User: The target is an HTH arsR-type domain-containing protein from Spirochaetales: MEIDFAKGSLILKAIADPTRICIVHILSCDEMCVCDLQEYFKLTQPTLSHHLGQLKAVGVVTSRREGKWMYYSINRDVVKFLTGFLDSVFLPGSECLCRTLETFGTGKETSC

The starting nanobody, numbered sequentially along its chain, is: EVQLVESGGGLVQAGGSLRLSCVASGIDISDDMTAWYRQPPGNERDWVATIEGEDTVDADSVKGRFTVSRDNAKNTLYLQMNSLEPEDTATYYCWDNEADIWGQGTLVTVSS

This is the structural model for those sequences.
Amino acid sequence: MEIDFAKGSLILKAIADPTRICIVHILSCDEMCVCDLQEYFKLTQPTLSHHLGQLKAVGVVTSRREGKWMYYSINRDVVKFLTGFLDSVFLPGSECLCRTLETFGTGKETSC
Amino acid sequence: EVQLVESGGGLVQAGGSLRLSCVASGIDISDDMTAWYRQPPGNERDWVATIEGEDTVDADSVKGRFTVSRDNAKNTLYLQMNSLEPEDTATYYCWDNEADIWGQGTLVTVSS
Repeated sequence: MEIDFAKGSLILKAIADPTRICIVHILSCDEMCVCDLQEYFKLTQPTLSHHLGQLKAVGVVTSRREGKWMYYSINRDVVKFLTGFLDSVFLPGSECLCRTLETFGTGKETSC
Repeated sequence: EVQLVESGGGLVQAGGSLRLSCVASGIDISDDMTAWYRQPPGNERDWVATIEGEDTVDADSVKGRFTVSRDNAKNTLYLQMNSLEPEDTATYYCWDNEADIWGQGTLVTVSS
């Protein structure tokens, strides 16, 4: 199974922030509107919305409209991807780059 | 003076293709996280695809059909849209994370 370093890297960069990772943690419990989410932070609503936008820009969170309210939730497919990605990076099987450094007959690229 | 300008929208039949452009001025987007979003009529703005460096990630709804790219010499972000469906009808916006700015949008209408 090939490791998608590009996708994994983009997702990790988006959550590599104390505020954004806390948002992800809170939204993993239940979906929330911005006003309810705001109660966990000392941030203005525009600042919080920007963080949510960055998480949306890599698919970590999704949103849905219900009446005049916008609710945010975790994208469970991305969570599955990310946990599998981390497992592959830290617990490699036969597809590890270090195990595929044969000098003869493979024809495989050995770089990321 | 910093701005993003989208172009390339229009009317296209289902199954067709379009290429959108987003030209940046007043800012160099070569190393930025930049993205395409879309806003279907009467709905909220949804994430479509993101590029940073050469790394990309796409929303599941457009995976395999849309390709985001960037021409650094022209300071331009592109969205190649293939196999278009009526559900792709929306105003498409580009976004730059570093400057936190949006373009004004270009309308794409996909007829059945």

Where do they meet?

Model: Every structure and outcome here is a computational prediction, with no assay behind it. The site is mostly helical, taking in the target's A6 to K13 and H50 to V58, with R65 on a strand. The nanobody's CDR2 lies against the target's L10 and V58, its CDR3 against H50 and Q54, and its framework against K56 to G59 and R65. All swaps are in the nanobody, and each mutant is compared with the baseline, the best design so far.

User: Is E to D at position 52 with V to I at position 57 a stronger or weaker binder?

Model: Stronger, as predicted, so it becomes the baseline. In CDR2, the shorter D52 keeps the salt bridge to the target's K13 and the contact with L10. I57 meets the target's K7, L10 and V58 as valine does, and also reaches I11. The nanobody's K63 no longer sits near the target's like-charged K7. Fuller hydrophobic packing may help, but neither swap is tested alone.

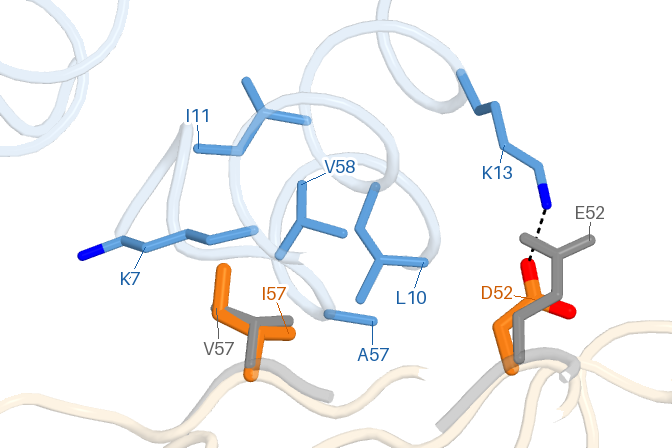
E to D at position 52 and V to I at position 57, with old side chains gray, new ones orange, and target residues including L10, I11 and K13 blue. These views use one predicted model apiece and draw its polar contacts as dashes; some don't hold up in repeat predictions, and the text doesn't count them.

User: Is D to G at position 55 the better binder?

Model: No, it is predicted worse. D55 in CDR2 rests against the target's A6 and L10, while glycine only grazes them and K7. The framework gains salt bridges to the target's R65 and K56, but the nanobody loses a backbone hydrogen bond to K56 and contacts with R64 and A57. Removing the side chain probably costs packing and may loosen the loop.

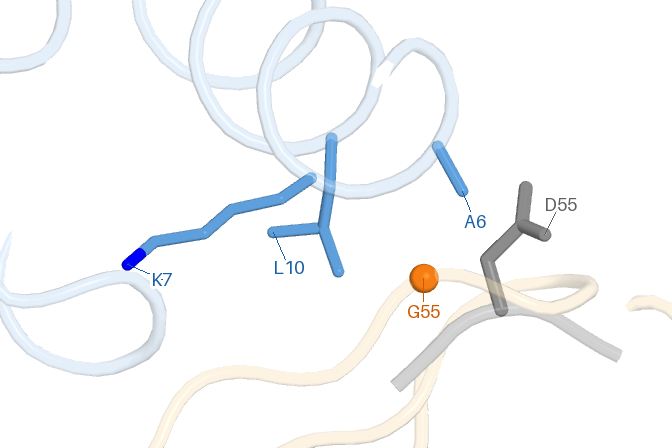
D to G at position 55, beside the target's A6, K7 and L10.

User: Does combining D to V at position 55, T to E at position 56 and N to S at position 97 strengthen binding?

Model: No, modelled binding is weaker, with no reliable pose. In the baseline, T56 in CDR2 brushes the target's L10, and N97 in CDR3 touches Q54 and hydrogen-bonds to H50. Serine might fall short of those partners, but any of the swaps could be responsible.

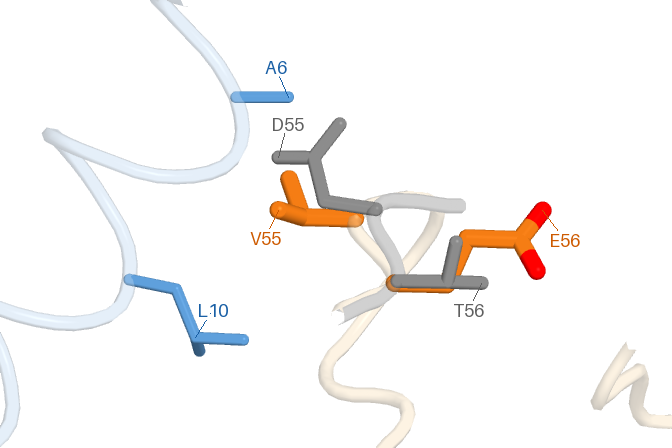
D to V at position 55 and T to E at position 56, near the target's A6 and L10.

User: With M to L at position 33, T to S at position 50 and D to E at position 100, does it hold on more tightly?

Model: Seemingly yes, in the prediction, and all three swaps enter the baseline. In CDR1, M33 lies against the target's A57, whereas leucine only skims A57 and Q54. S50 in CDR2 keeps the hydrogen bond to A57's backbone, and E100 in CDR3 keeps the one to the target's H50. The nanobody's N97 loses its bond to H50, while its E44 gains a salt bridge to R65. No swap can take sole credit.

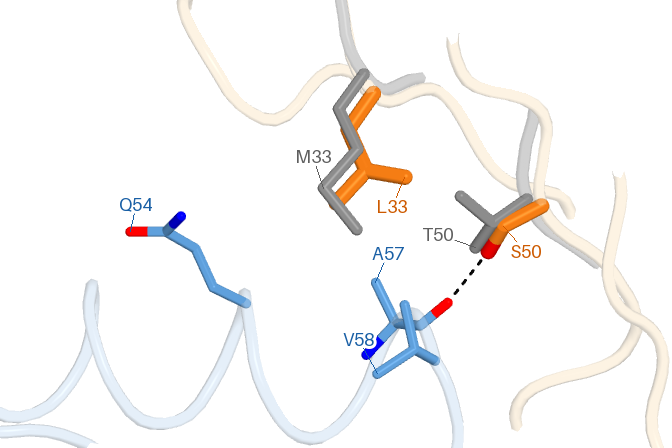
M to L at position 33 and T to S at position 50, by the target's Q54, A57 and V58.

User: Is L to F at position 33 stronger or weaker?

Model: Far weaker by prediction, with no dependable placement on the target. Leucine's light touch on the target's Q54 and A57 hardly explains that. Perhaps a rigid aromatic ring crowds the interface or the nanobody's own side chains.

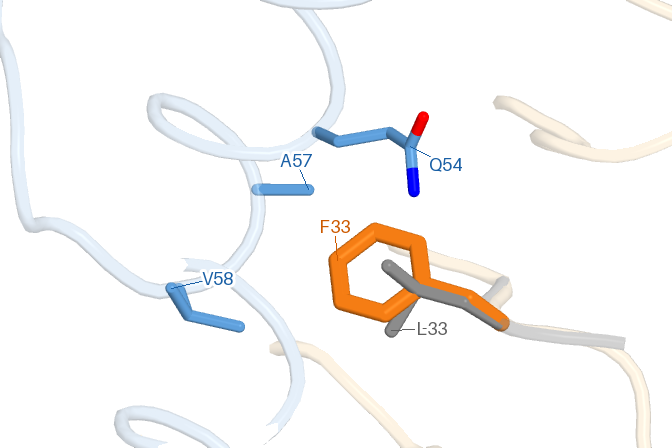
L to F at position 33, laid onto the baseline's pose near the target's Q54, A57 and V58.

User: Is L to T at position 33 better?

Model: No, it is predicted far worse, and its pose is uncertain too. Threonine is smaller, polar and branched next to the backbone. Since both a larger and a smaller residue lose, this position may need a closely fitting nonpolar side chain.

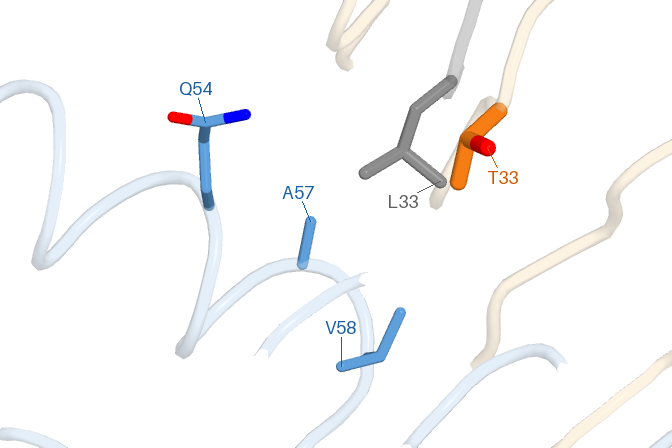
L to T at position 33, facing the target's Q54, A57 and V58.

User: Do L to P at position 33, D to Y at position 52 and I to V at position 57 make it bind more strongly?

Model: No, computed binding is much weaker, and no convincing complex forms. Tyrosine cannot replace the salt bridge to the target's K13, valine may give up the reach to I11, and proline could distort CDR1. Their effects cannot be separated.

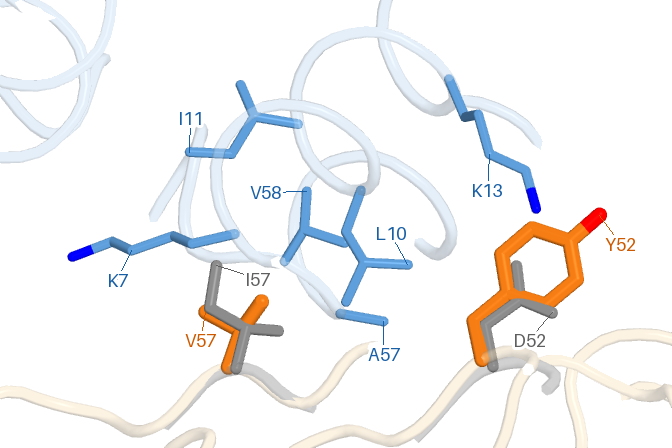
I to V at position 57 and D to Y at position 52, laid onto the baseline's pose by the target's L10, I11 and K13.

User: Do D to M at position 55, T to P at position 56 and I to F at position 57 tighten its grip?

Model: Seemingly not; the predicted grip loosens sharply, leaving the pose unresolved. These CDR2 neighbors all touch the target's L10 in the baseline. Proline may bend the backbone, or phenylalanine may overfill isoleucine's place by the target's I11 and V58. Methionine's own effect is unknown.

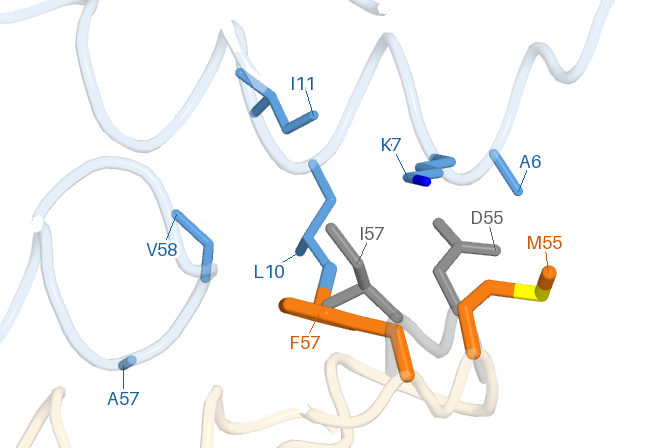
I to F at position 57 and D to M at position 55, near the target's A6, L10, I11 and V58.

User: Is D to L at position 55 stronger or weaker?

Model: It is predicted stronger, and L55 joins the baseline. Its partners remain the target's A6 and L10, but a hydrocarbon side chain now covers them in place of a carboxylate. That probably buries nonpolar surface without the cost of drawing a charge out of water. It also fits the loss with glycine, which covers very little.

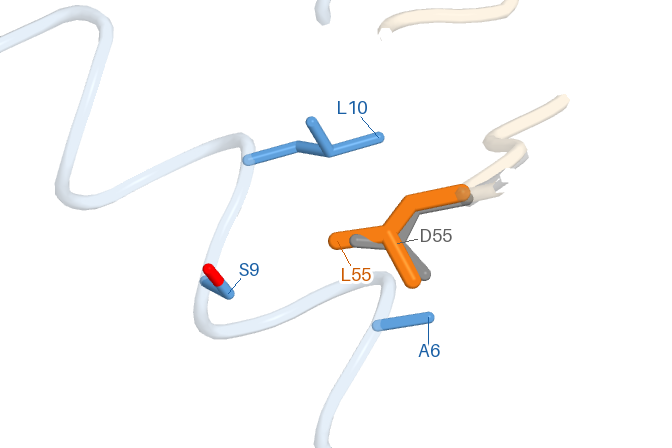
D to L at position 55, beside the target's A6, S9 and L10.

User: Is a mutant with L to R at position 33, I to Q at position 57 and E to Q at position 100 the better binder?

Model: No, it is predicted far worse, with no trustworthy pose. Arginine brings a charge toward the target's A57, and glutamine puts a polar group where isoleucine meets L10, I11 and V58. Either could be costly. Q100 could in principle still hydrogen-bond to the target's H50.

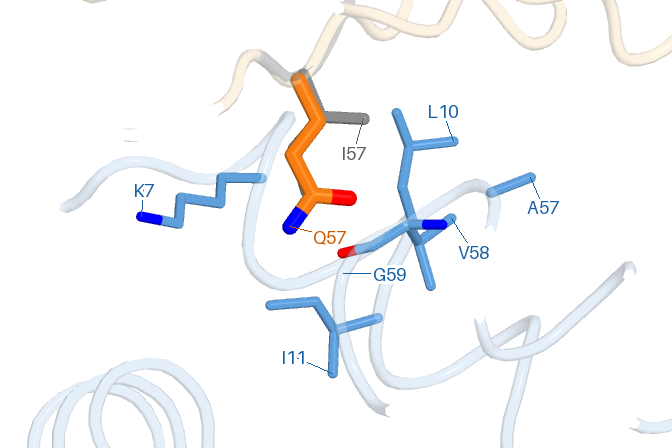
I to Q at position 57, laid onto the baseline's pose among the target's L10, I11 and V58.

User: Does L to D at position 55 with I to A at position 57 bind more strongly?

Model: No, it appears much weaker in the model, which cannot place it reliably. Aspartate undoes the preceding gain, and alanine is probably too short to span the target's K7, L10, I11 and V58. Together they remove much of the hydrophobic cover over L10.

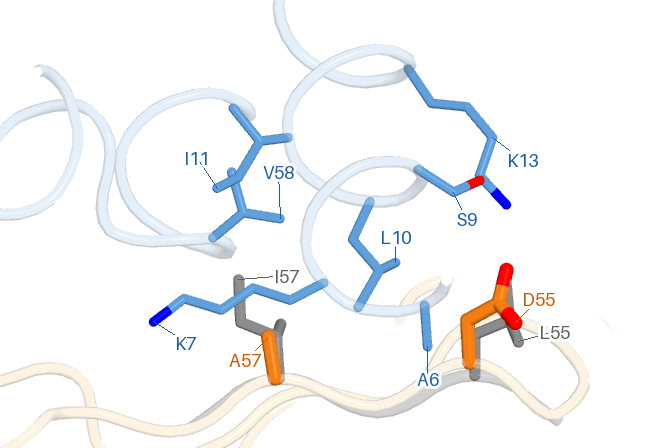
L to D at position 55 and I to A at position 57, near the target's A6, L10, I11 and V58.

User: Does S to A at position 50 with L to Q at position 55 hold on more tightly?

Model: Seemingly not; its modelled hold is far looser and its position unclear. Alanine lacks the hydroxyl that bonds to the backbone of the target's A57, and glutamine is a polar partner for A6 and L10. Either or both may matter.

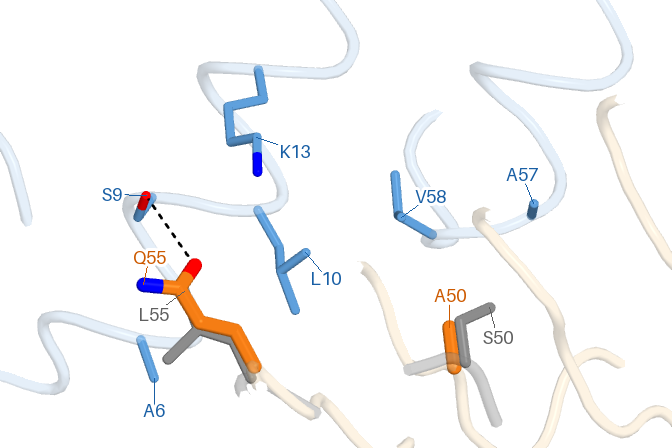
L to Q at position 55 and S to A at position 50, by the target's A6, L10 and A57.

User: Is L to E at position 33 with E to R at position 100 stronger or weaker?

Model: Much weaker, as computed, without a credible pose. Glutamate sets a charge near the target's nonpolar A57. Arginine replaces a hydrogen-bond acceptor at the target's H50 with a long, positive donor. The pair does not isolate a cause.

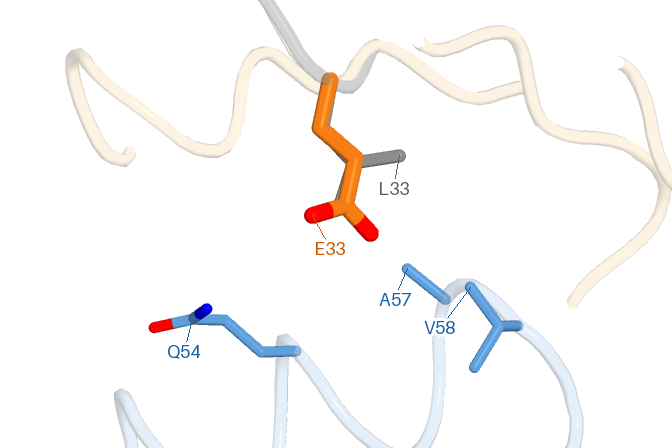
L to E at position 33, laid onto the baseline's pose near the target's Q54, A57 and V58.

User: Do L to M at position 33, I to T at position 57 and N to T at position 97 make a better binder?

Model: No, the prediction is far worse, and the pose is doubtful. Methionine is tolerated in the starting design, so suspicion leans toward the threonines. One brings a hydroxyl to the target's hydrophobic L10, I11 and V58, and the other may alter the contact with Q54.

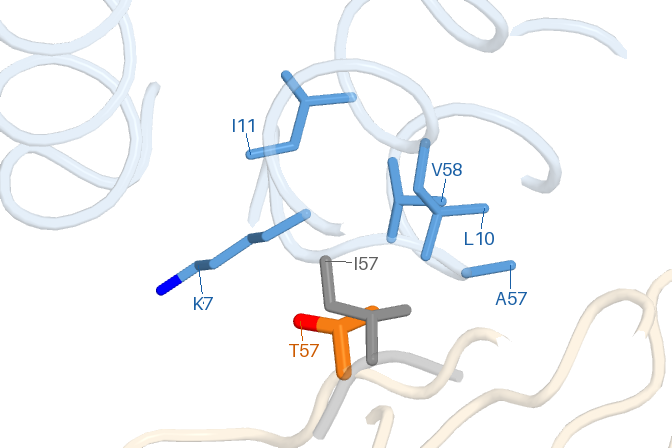
I to T at position 57, among the target's L10, I11 and V58.

User: Does it bind more strongly with S to T at position 50, L to N at position 55 and E to D at position 100?

Model: No, predicted binding is much weaker, although most contacts survive. T50 still bonds to the backbone of the target's A57, and N55 meets A6 and L10, though with a polar amide. The shorter D100 touches the target's H50 but loses the hydrogen bond, which the nanobody's N97 picks up. Its K63 also nears the target's K7 again. These small costs may add up.

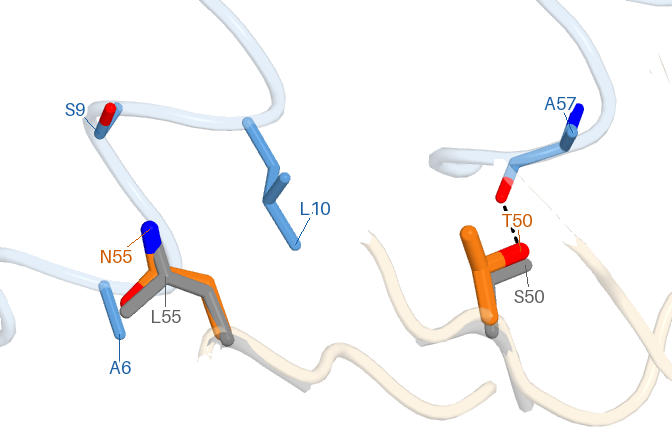
L to N at position 55 and S to T at position 50, near the target's A6, L10 and A57.

User: Does S to T at position 50 with L to D at position 55 grip more tightly?

Model: Seemingly not; the computed grip is far weaker, with no settled pose. Aspartate returns a charge to the target's A6 and L10, while threonine could still bond to A57. Both residues occur in the starting design, so contacts alone don't explain so large a drop.

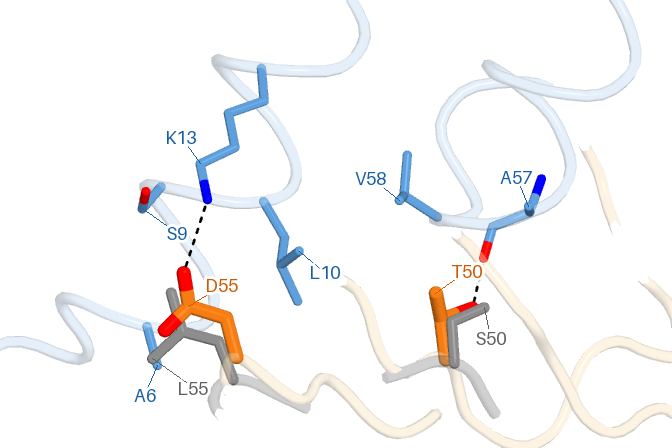
L to D at position 55 and S to T at position 50, beside the target's A6, L10 and A57.

User: Is T to W at position 56 with I to D at position 57 stronger or weaker?

Model: It is predicted far weaker, and no reliable complex emerges. Tryptophan adds bulk where threonine just grazes the target's A6 and L10. Aspartate could pair with the target's K7, but would also face L10, I11 and V58, probably a poor setting for a charge.

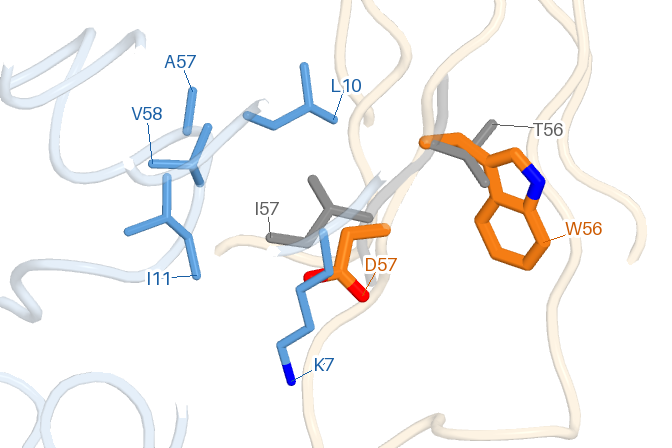
I to D at position 57 and T to W at position 56, laid onto the baseline's pose by the target's K7, L10, I11 and V58.

User: Which design is best overall?

Model: The baseline carrying L33, S50, D52, L55, I57 and E100 is predicted to bind far better than the start, with moderate confidence in its interface. Its sequence is: EVQLVESGGGLVQAGGSLRLSCVASGIDISDDLTAWYRQPPGNERDWVASIDGELTIDADSVKGRFTVSRDNAKNTLYLQMNSLEPEDTATYYCWDNEAEIWGQGTLVTVSS

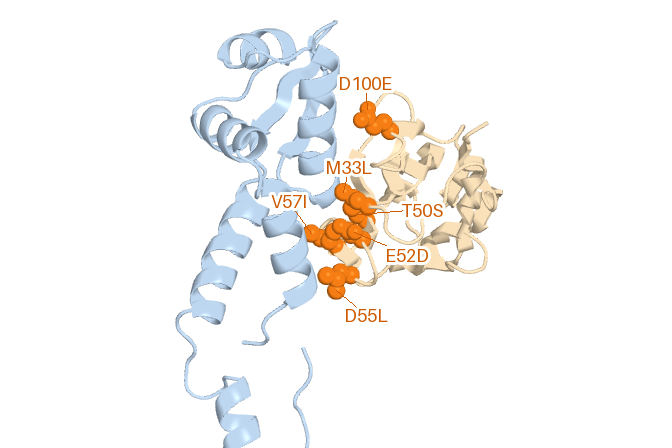
The whole final complex, with the target pale blue, the nanobody pale orange and side chains that differ from the start as orange spheres.

User: What does this target want from a binder?

Model: The predictions favor hydrophobic cover over the target's A6, L10, I11 and V58, supplied by the nanobody's L55 and I57. Leucine at 55 is the one gain isolated by a single swap. Around that patch, they favor an acid at 52 for the target's K13, a small hydroxyl at 50 for A57's backbone, and glutamate at 100 for H50, though these are only varied alongside other swaps.

The best model also relies on unchanged nanobody residues: W47 against the target's A57 to G59, Y37 and R45 at K56, E44 at R65, W95 at A57 and N97 at Q54.

The predictions favor keeping leucine at 33 despite its slight contact, and avoiding phenylalanine or threonine there and glycine at 55. Less certainly, they argue against polar residues at 55 and against shrinking, enlarging or adding polarity to the isoleucine at 57.